# Substitutions in a nanobody directed at a VRR-NUC domain-containing protein

A lysine projecting from a strand is the most distinctive residue of this site on the target, a VRR-NUC domain-containing protein. The starting nanobody meets it with two carboxylates and a hydroxyl from CDR1 and CDR2, while CDR3 covers a hydrophobic patch bordered by two more lysines. Every structure and binding outcome described here comes from computation rather than experiment.

Target sequence: MTTIKEKIPSEHHEQALFVQWFRRTYPGVLIHSIPNGGHRSKSAAVALKVEGTVAGIPDLFIPAWRLWIEMKRIKGGIVSPDQKKIIEYLKSVGYQVIVCKGFLHAKEQIEQFDVKK

Starting nanobody: QVQLVESGGGLVQPGGSLRLSCAASGFTSSAIDMGWFRQDPGKEREFVAALESIEGKTAYADSVKGRFTISRDNAKNTLYLQMNNPKPEDTAVYYCARLIYFSDDLTPSDVNYWGQGTQVTVSS

Folding the sequences together gives this model.
Amino acid sequence: MTTIKEKIPSEHHEQALFVQWFRRTYPGVLIHSIPNGGHRSKSAAVALKVEGTVAGIPDLFIPAWRLWIEMKRIKGGIVSPDQKKIIEYLKSVGYQVIVCKGFLHAKEQIEQFDVKK
Amino acid sequence: QVQLVESGGGLVQPGGSLRLSCAASGFTSSAIDMGWFRQDPGKEREFVAALESIEGKTAYADSVKGRFTISRDNAKNTLYLQMNNPKPEDTAVYYCARLIYFSDDLTPSDVNYWGQGTQVTVSS
């Protein structure tokens, strides 16, 4: 008898759901993904590094809200030392940063986000 | 409007107990890592306890391990800090905090939103 196993969606899948929801819910508010260490090809990784990528930069940025978003899997996501340094820096220069554990929790955090006047 | 309102502070004798509450409003706290910090006058706020939102993991500063317990009631949207066997050095203003992430080595830069604080005084 085959047991039904719970599948934890990939970080990429959760991010894609979130971006789709955001664009539908907040038309006219730009959300921008940051290409970073998610590329696995040697040539793509080298090209991105040469072009100025920074280890630990959050995955998404909403310029109008001055908000950076790090997407993690629902379980097992860890904020790395590089990510901690970048989070601290971004806050020190006037941005807000959130870390979200999959699409549903990202949605809840965005719905609760207090856009500054 | 997002609000965190602490209550339950006051005077407590060493060896007694006190429970702090943090009523959250304007948001559902179940998706958000939450914590407690405390502050002596003239010093930086220091980490006390954290509660991870998904799996319910907890972390404590070494100075309070075994004496303090963080918990929550999602139905009431409320975070708690149970303070057992308090010591004079636990005297501080205690702050409820919305955390950017869960860890056992948090600093004030890891907090997105603070409550107003509640005074706890442990008499000698």
């Amino acid at each position: 008898m085959t047991t039904i196993k719970e599948k934890i969606p990939s970080e990429h899948h959760e991010q894609a759901l979130f971006v789709q929801w955001f664009r539908r819910t907040y038309p006219g508010v730009l959300i921008h993904s940051i290409p970073n260490g998610g590329h696995r090809s040697k040539s793509a990784a080298v090209a991105l590094k040469v072009e100025g990528t920074v280890a630990g930069i959050p995955d998404l940025f909403i310029p109008a809200w001055r908000l950076w978003i790090e997407m993690k899997r629902i379980k097992g996501g860890i904020v790395s030392p590089d990510q901690k340094k970048i989070i601290e820096y971004l806050k020190s220069v006037g941005y807000q940063v959130i870390v979200c554990k999959g699409f549903l929790h990202a949605k809840e955090q965005i719905e609760q986000f207090d856009v500054k006047k | 409007q997002v609000q965190l309102v602490e209550s339950g502070g006051g005077l407590v004798q060493p060896g007694g107990s006190l429970r702090l509450s943090c009523a959250a409003s304007g948001f559902t706290s179940s998706a958000i890592d939450m914590g407690w910090f405390r502050q002596d006058p003239g010093k930086e706020r220091e980490f006390v306890a954290a509660l991870e939102s998904i799996e319910g993991k907890t972390a404590y500063a070494d100075s309070v391990k075994g004496r303090f317990t963080i918990s929550r009631d999602n139905a009431k949207n409320t975070l708690y800090l149970q303070m057992n066997n308090p010591k004079p050095e636990d005297t501080a203003v205690y702050y409820c905090a919305r955390l950017i992430y869960f860890s056992d080595d948090l600093t004030p830069s890891d907090v997105n939103y603070w409550g107003q604080g509640t005074q706890v005084t442990v008499s000698s």

Residues are numbered sequentially along each chain, without an antibody numbering scheme, which makes the strand lysine target K101.

## 1. Y101R+V111I

Binder Y101 rests against target V79, K84 and I87, and binder V111 forms a backbone hydrogen bond with target K91. The model suggests that Y101R+V111I leaves affinity far lower than before. The variant cannot be placed reliably on the target. Arginine may be unwelcome on a nonpolar surface beside a lysine, but the effects of the two substitutions cannot be separated.

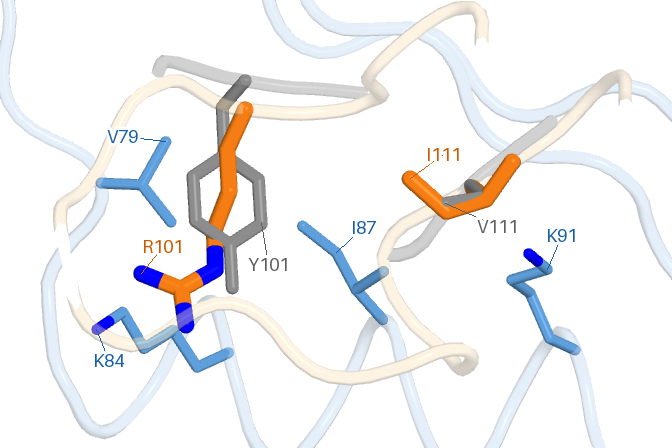
Y101R+V111I is laid onto the earlier pose near target V79, K84, I87 and K91, with old side chains gray, new ones orange and target residues blue. In every panel, a dashed line is a polar contact in that particular model; only those that persist from model to model count as bonds in the text.

## 2. I100L

In CDR3, I100 sits among target I87, K91, I98 and V99. From what the model says, I100L likely diminishes binding. Leucine retains only K91, binder Y101 loses target I87, and hydrogen bonds from binder V111 and N112 disappear. Since the two side chains are isomers, the patch probably selects for shape as well as hydrophobicity.

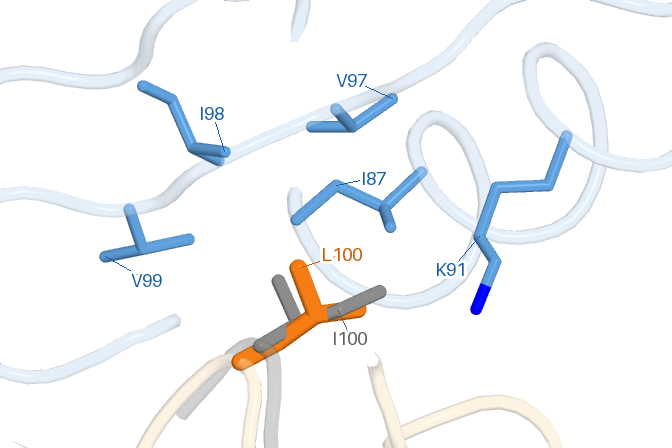
I100L is shown with target I87, K91, V97, I98 and V99.

## 3. S53H+D105E

S53 in CDR2 hydrogen-bonds to target K101, and D105 in CDR3 forms a salt bridge with target K84. S53H+D105E yields a binder predicted to grip far less firmly than the current lead, which is still the starting design. No dependable binding geometry emerges. A bulkier ring or a longer acid could each disturb a closely fitted lysine contact, and either or both may be responsible.

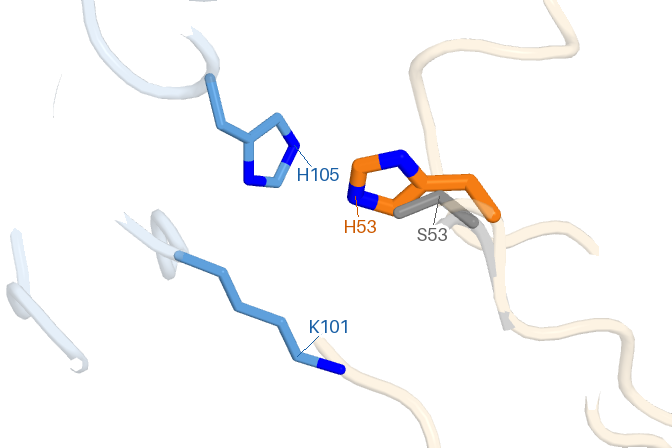
S53H is shown with target K101 and H105.

## 4. N112W

Near the end of CDR3, N112 hydrogen-bonds to the backbone of target V97. Were the binder to take on N112W, the expected result would be a loss of binding strength. Tryptophan lies against target Q96, I98 and F113, and binder Y101 gains target V99, but the hydrogen bond is gone. The added packing apparently fails to compensate for a specific polar link to the strand.

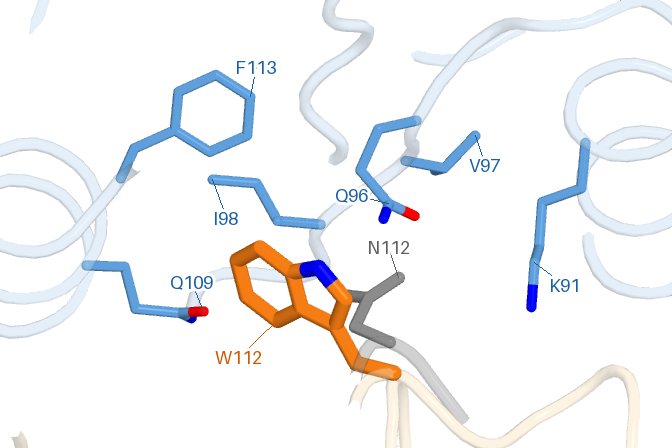
N112W appears among target Q96, V97, I98 and F113.

## 5. Y101W

Y101W enlarges the binder's aromatic ring that contacts target V79, K84 and I87. The model suggests that this lowers affinity. Of those partners tryptophan keeps only V79, and binder I100 loses target I87. Binder S109 reaches target E88 and binder D110 pairs with target K84, yet these gains seem insufficient to offset a poorer fit on the hydrophobic patch.

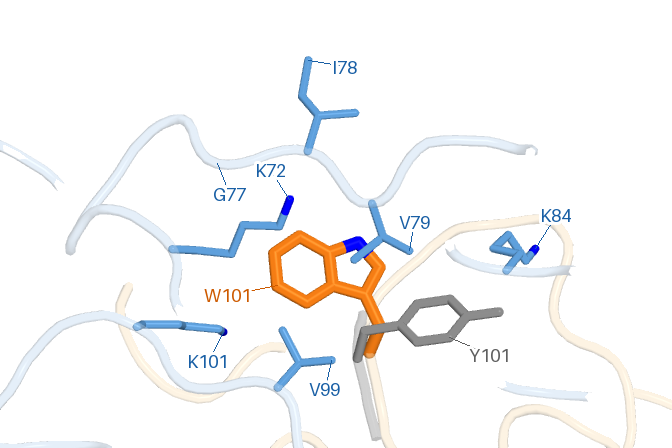
Y101W is shown with nearby target residues including V79, K84 and V99.

## 6. A31S

In CDR1, A31 only grazes H105 and E108 on a target helix. According to the model, A31S likely enhances binding. Serine makes a backbone hydrogen bond with H105, and binder S109 gains contact with target E88. A small polar residue plausibly suits this polar helix face better than a methyl group does. This variant becomes the current lead.

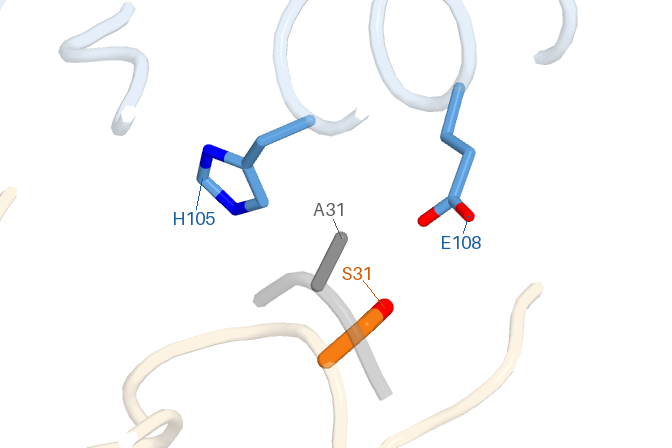
A31S is shown beside target H105 and E108.

## 7. F27L

F27, also in CDR1, leans on target Q112. F27L yields a binder computed to hold the target less firmly than the current lead does. Leucine touches both E108 and Q112 of the target, while target K91 exchanges a hydrogen bond with binder N112 for a backbone one with binder S109. These contacts do not readily explain the decline.

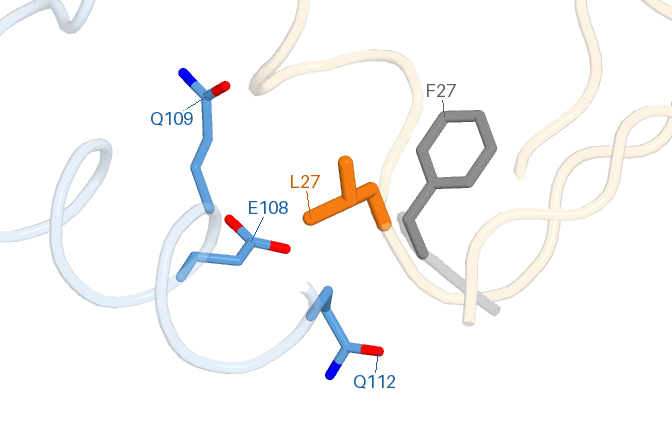
F27L appears with target E108, Q109 and Q112.

## 8. E52Y

E52 in CDR2 supplies one of the two salt bridges to target K101. Were the binder to adopt E52Y, the predicted result would be a large loss of binding. Tyrosine still lies against the lysine but offers no negative charge, and binder S109 parts from target E88. The likely lesson is that K101 needs charge pairing, which simple contact cannot replace.

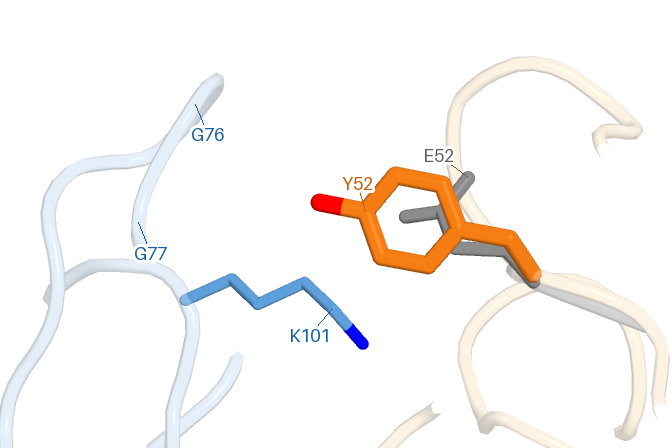
E52Y is shown with target G76, G77 and K101.

## 9. I100D

I100D puts an acid in place of the binder isoleucine that contacts target I87, K91, I98 and V99. The model suggests that affinity falls far below that of the current lead. Aspartate forms a salt bridge with K91 but abandons the hydrophobic contacts. That lysine also loses hydrogen bonds with binder V111 and N112, while gaining one with S109. Placing a charge against a nonpolar surface probably costs much more than the ion pair returns.

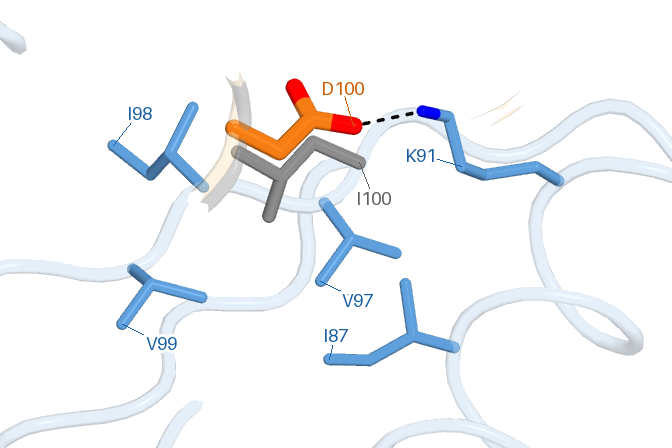
I100D appears among target I87, K91, V97, I98 and V99.

## 10. D110G

D110 in CDR3 has no persistent contact with the target. From what the model says, D110G likely strengthens binding. Glycine has no lasting contact either, and the hydrogen bond from binder N112 to target K91 is lost, so the contacts do not account for the gain. Glycine may let the loop adopt a less strained conformation. The current lead now carries A31S+D110G.

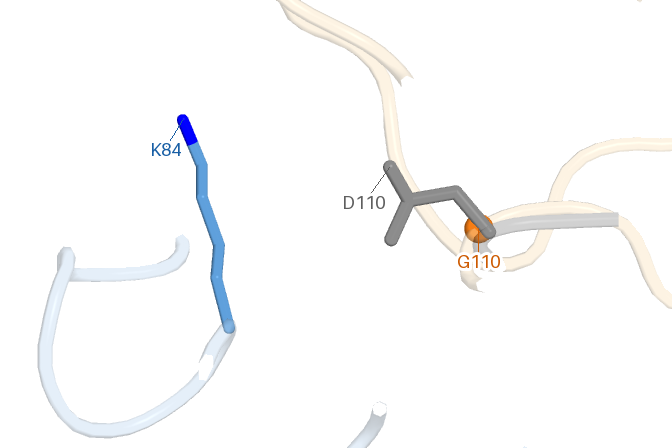
D110G is shown with target K84.

## 11. S29V+I32M

In CDR1, S29 makes no consistent target contact, whereas I32 rests on target H105 and Q109. S29V+I32M yields a binder expected to grip more firmly than the current lead. Valine remains unengaged, while methionine keeps both partners and adds target E108. Its longer, flexible chain may follow the helix surface more closely, although an indirect contribution from valine cannot be excluded. Both substitutions join the current lead.

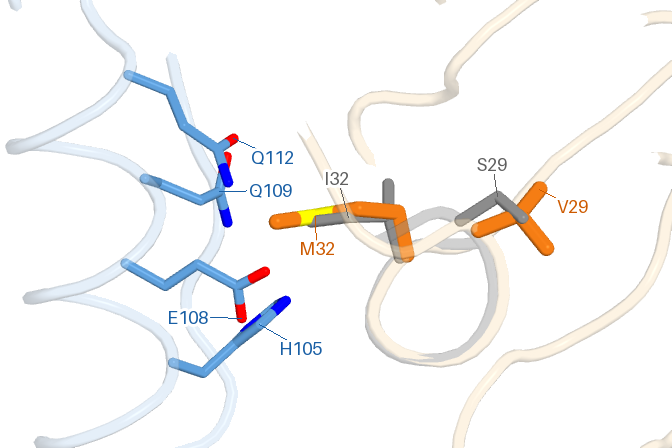
S29V+I32M is shown with target H105, E108, Q109 and Q112.

## 12. S31T

Binder S31 now hydrogen-bonds to target E108, in addition to its backbone hydrogen bond with target H105. Were the binder to take on S31T, modelled binding would be essentially unchanged. Threonine preserves both bonds and adds packing against E108. The shared hydroxyl seems to matter more than the extra methyl group, and the current lead keeps serine.

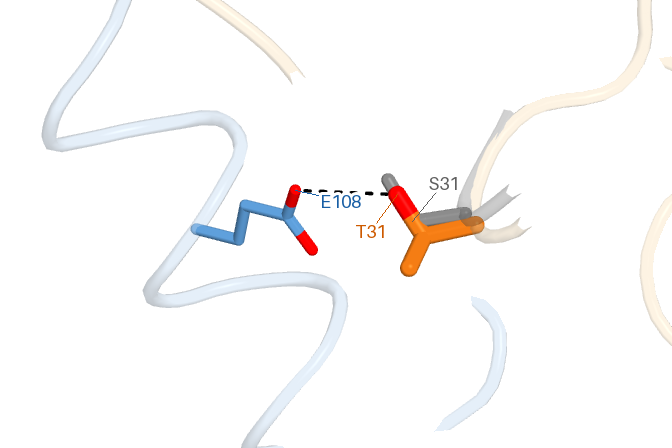
S31T appears beside target E108.

## 13. F27P+T28I

In the current lead, F27 only brushes target Q112, and T28 is similarly marginal at target E108. The model suggests that F27P+T28I leaves affinity lower than before. The two positions swap their faint contacts, and binder R98 moves its hydrogen bond from target Q112 to Q109. Binder S109 gains a backbone bond with target K91, while binder N112 loses its bond to target V97. Proline may reshape CDR1 and shift the pose, but its effect is not isolated.

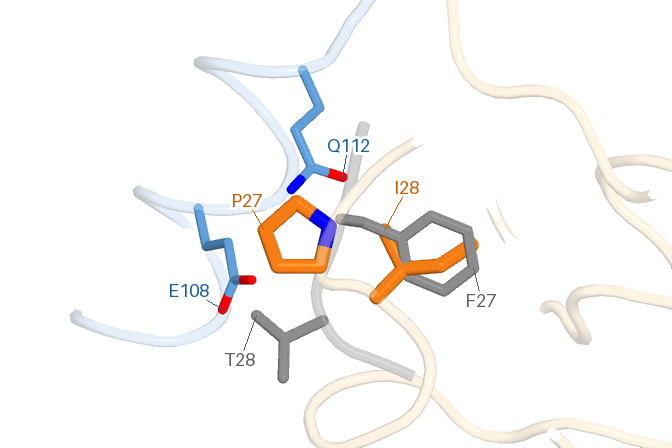
F27P+T28I is shown with target E108 and Q112.

## 14. T28S

T28S removes a methyl group from the binder residue that skims target E108. According to the model, this likely has no appreciable effect on binding. Serine makes the same glancing contact, as might be expected at the rim of an interface. Threonine stays in the current lead.

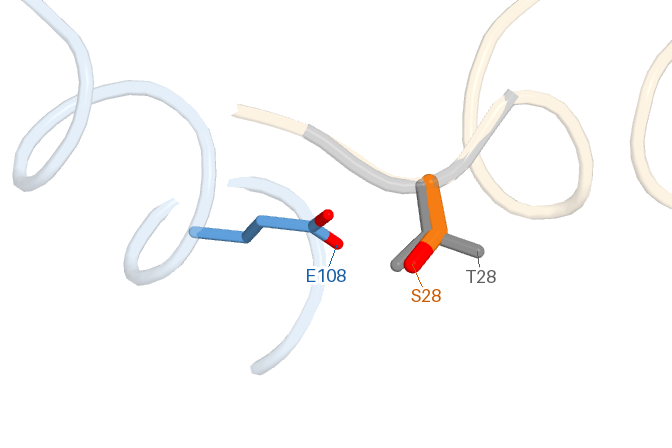
T28S is shown beside target E108.

## 15. D33G+V111I

D33 in CDR1 forms a salt bridge with target K101, and V111 in CDR3 makes a backbone hydrogen bond with target K91. D33G+V111I yields a binder predicted to hold far less firmly than the current lead. Its position on the target is too uncertain to assign contacts. Removal of the acid is a plausible cause, but V111I also appears in variant 1, which fares similarly, and may contribute in both.

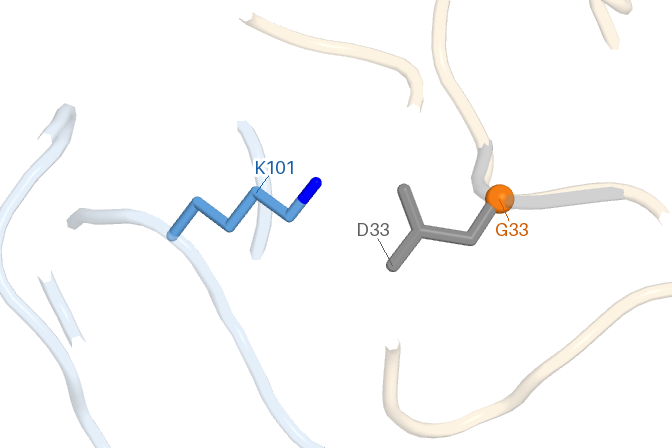
D33G is laid onto the earlier pose beside target K101.

## 16. S103I

S103 in CDR3 hydrogen-bonds to target K84. Were the binder to adopt S103I, the computed result would be a large loss of binding. Isoleucine finds no stable partner, binder I100 loses target I87, and binder Y101 loses target K84. The small hydroxyl side chain probably both engages the lysine and helps seat the neighbouring hydrophobic residues.

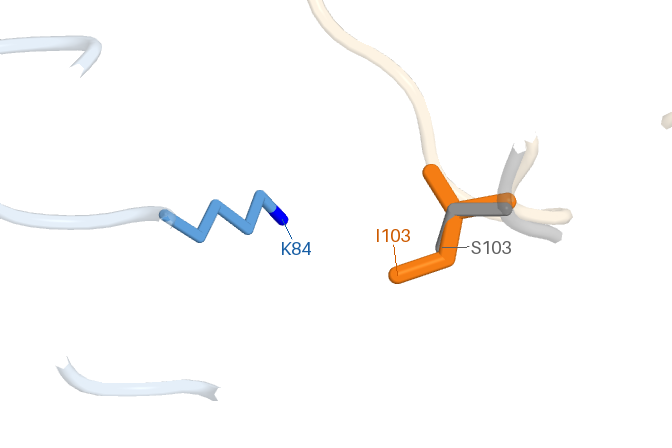
S103I is shown with target K84.

## What the target favors

The best design is A31S+D110G+S29V+I32M, with predicted binding far better than that of the starting nanobody and a confidently modelled interface.

Final nanobody: QVQLVESGGGLVQPGGSLRLSCAASGFTVSSMDMGWFRQDPGKEREFVAALESIEGKTAYADSVKGRFTISRDNAKNTLYLQMNNPKPEDTAVYYCARLIYFSDDLTPSGVNYWGQGTQVTVSS

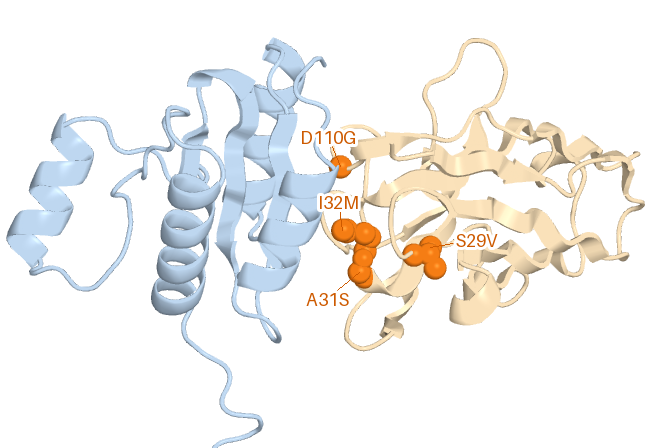
The final complex is shown with the target pale blue, the binder pale orange and side chains that differ from the start as orange spheres.

The predictions favor acids and small hydroxyl groups around two target lysines: binder D33, E52 and S53 at K101, and binder S103 and D105 at K84. The evidence is clearest for E52 and S103, each substituted alone. On the hydrophobic patch, they favor isoleucine at binder position 100 and tyrosine at 101, supported by hydrogen bonds from binder V111 to target K91 and from binder N112 to the target V97 backbone.

Along the target helix bearing H105, E108 and Q109, the preferred binder residues are serine or threonine at 31 and methionine at 32, the latter tested only together with valine at 29. Glycine is favored over aspartate at binder position 110, and position 28 accepts serine or threonine.

The predictions argue against replacing binder F27, trading polar anchors for bulky side chains, introducing charge at the hydrophobic patch, or altering the shapes that already fit it. The favored changes leave that core intact and lie in CDR1 or at a loop position with no lasting target contact.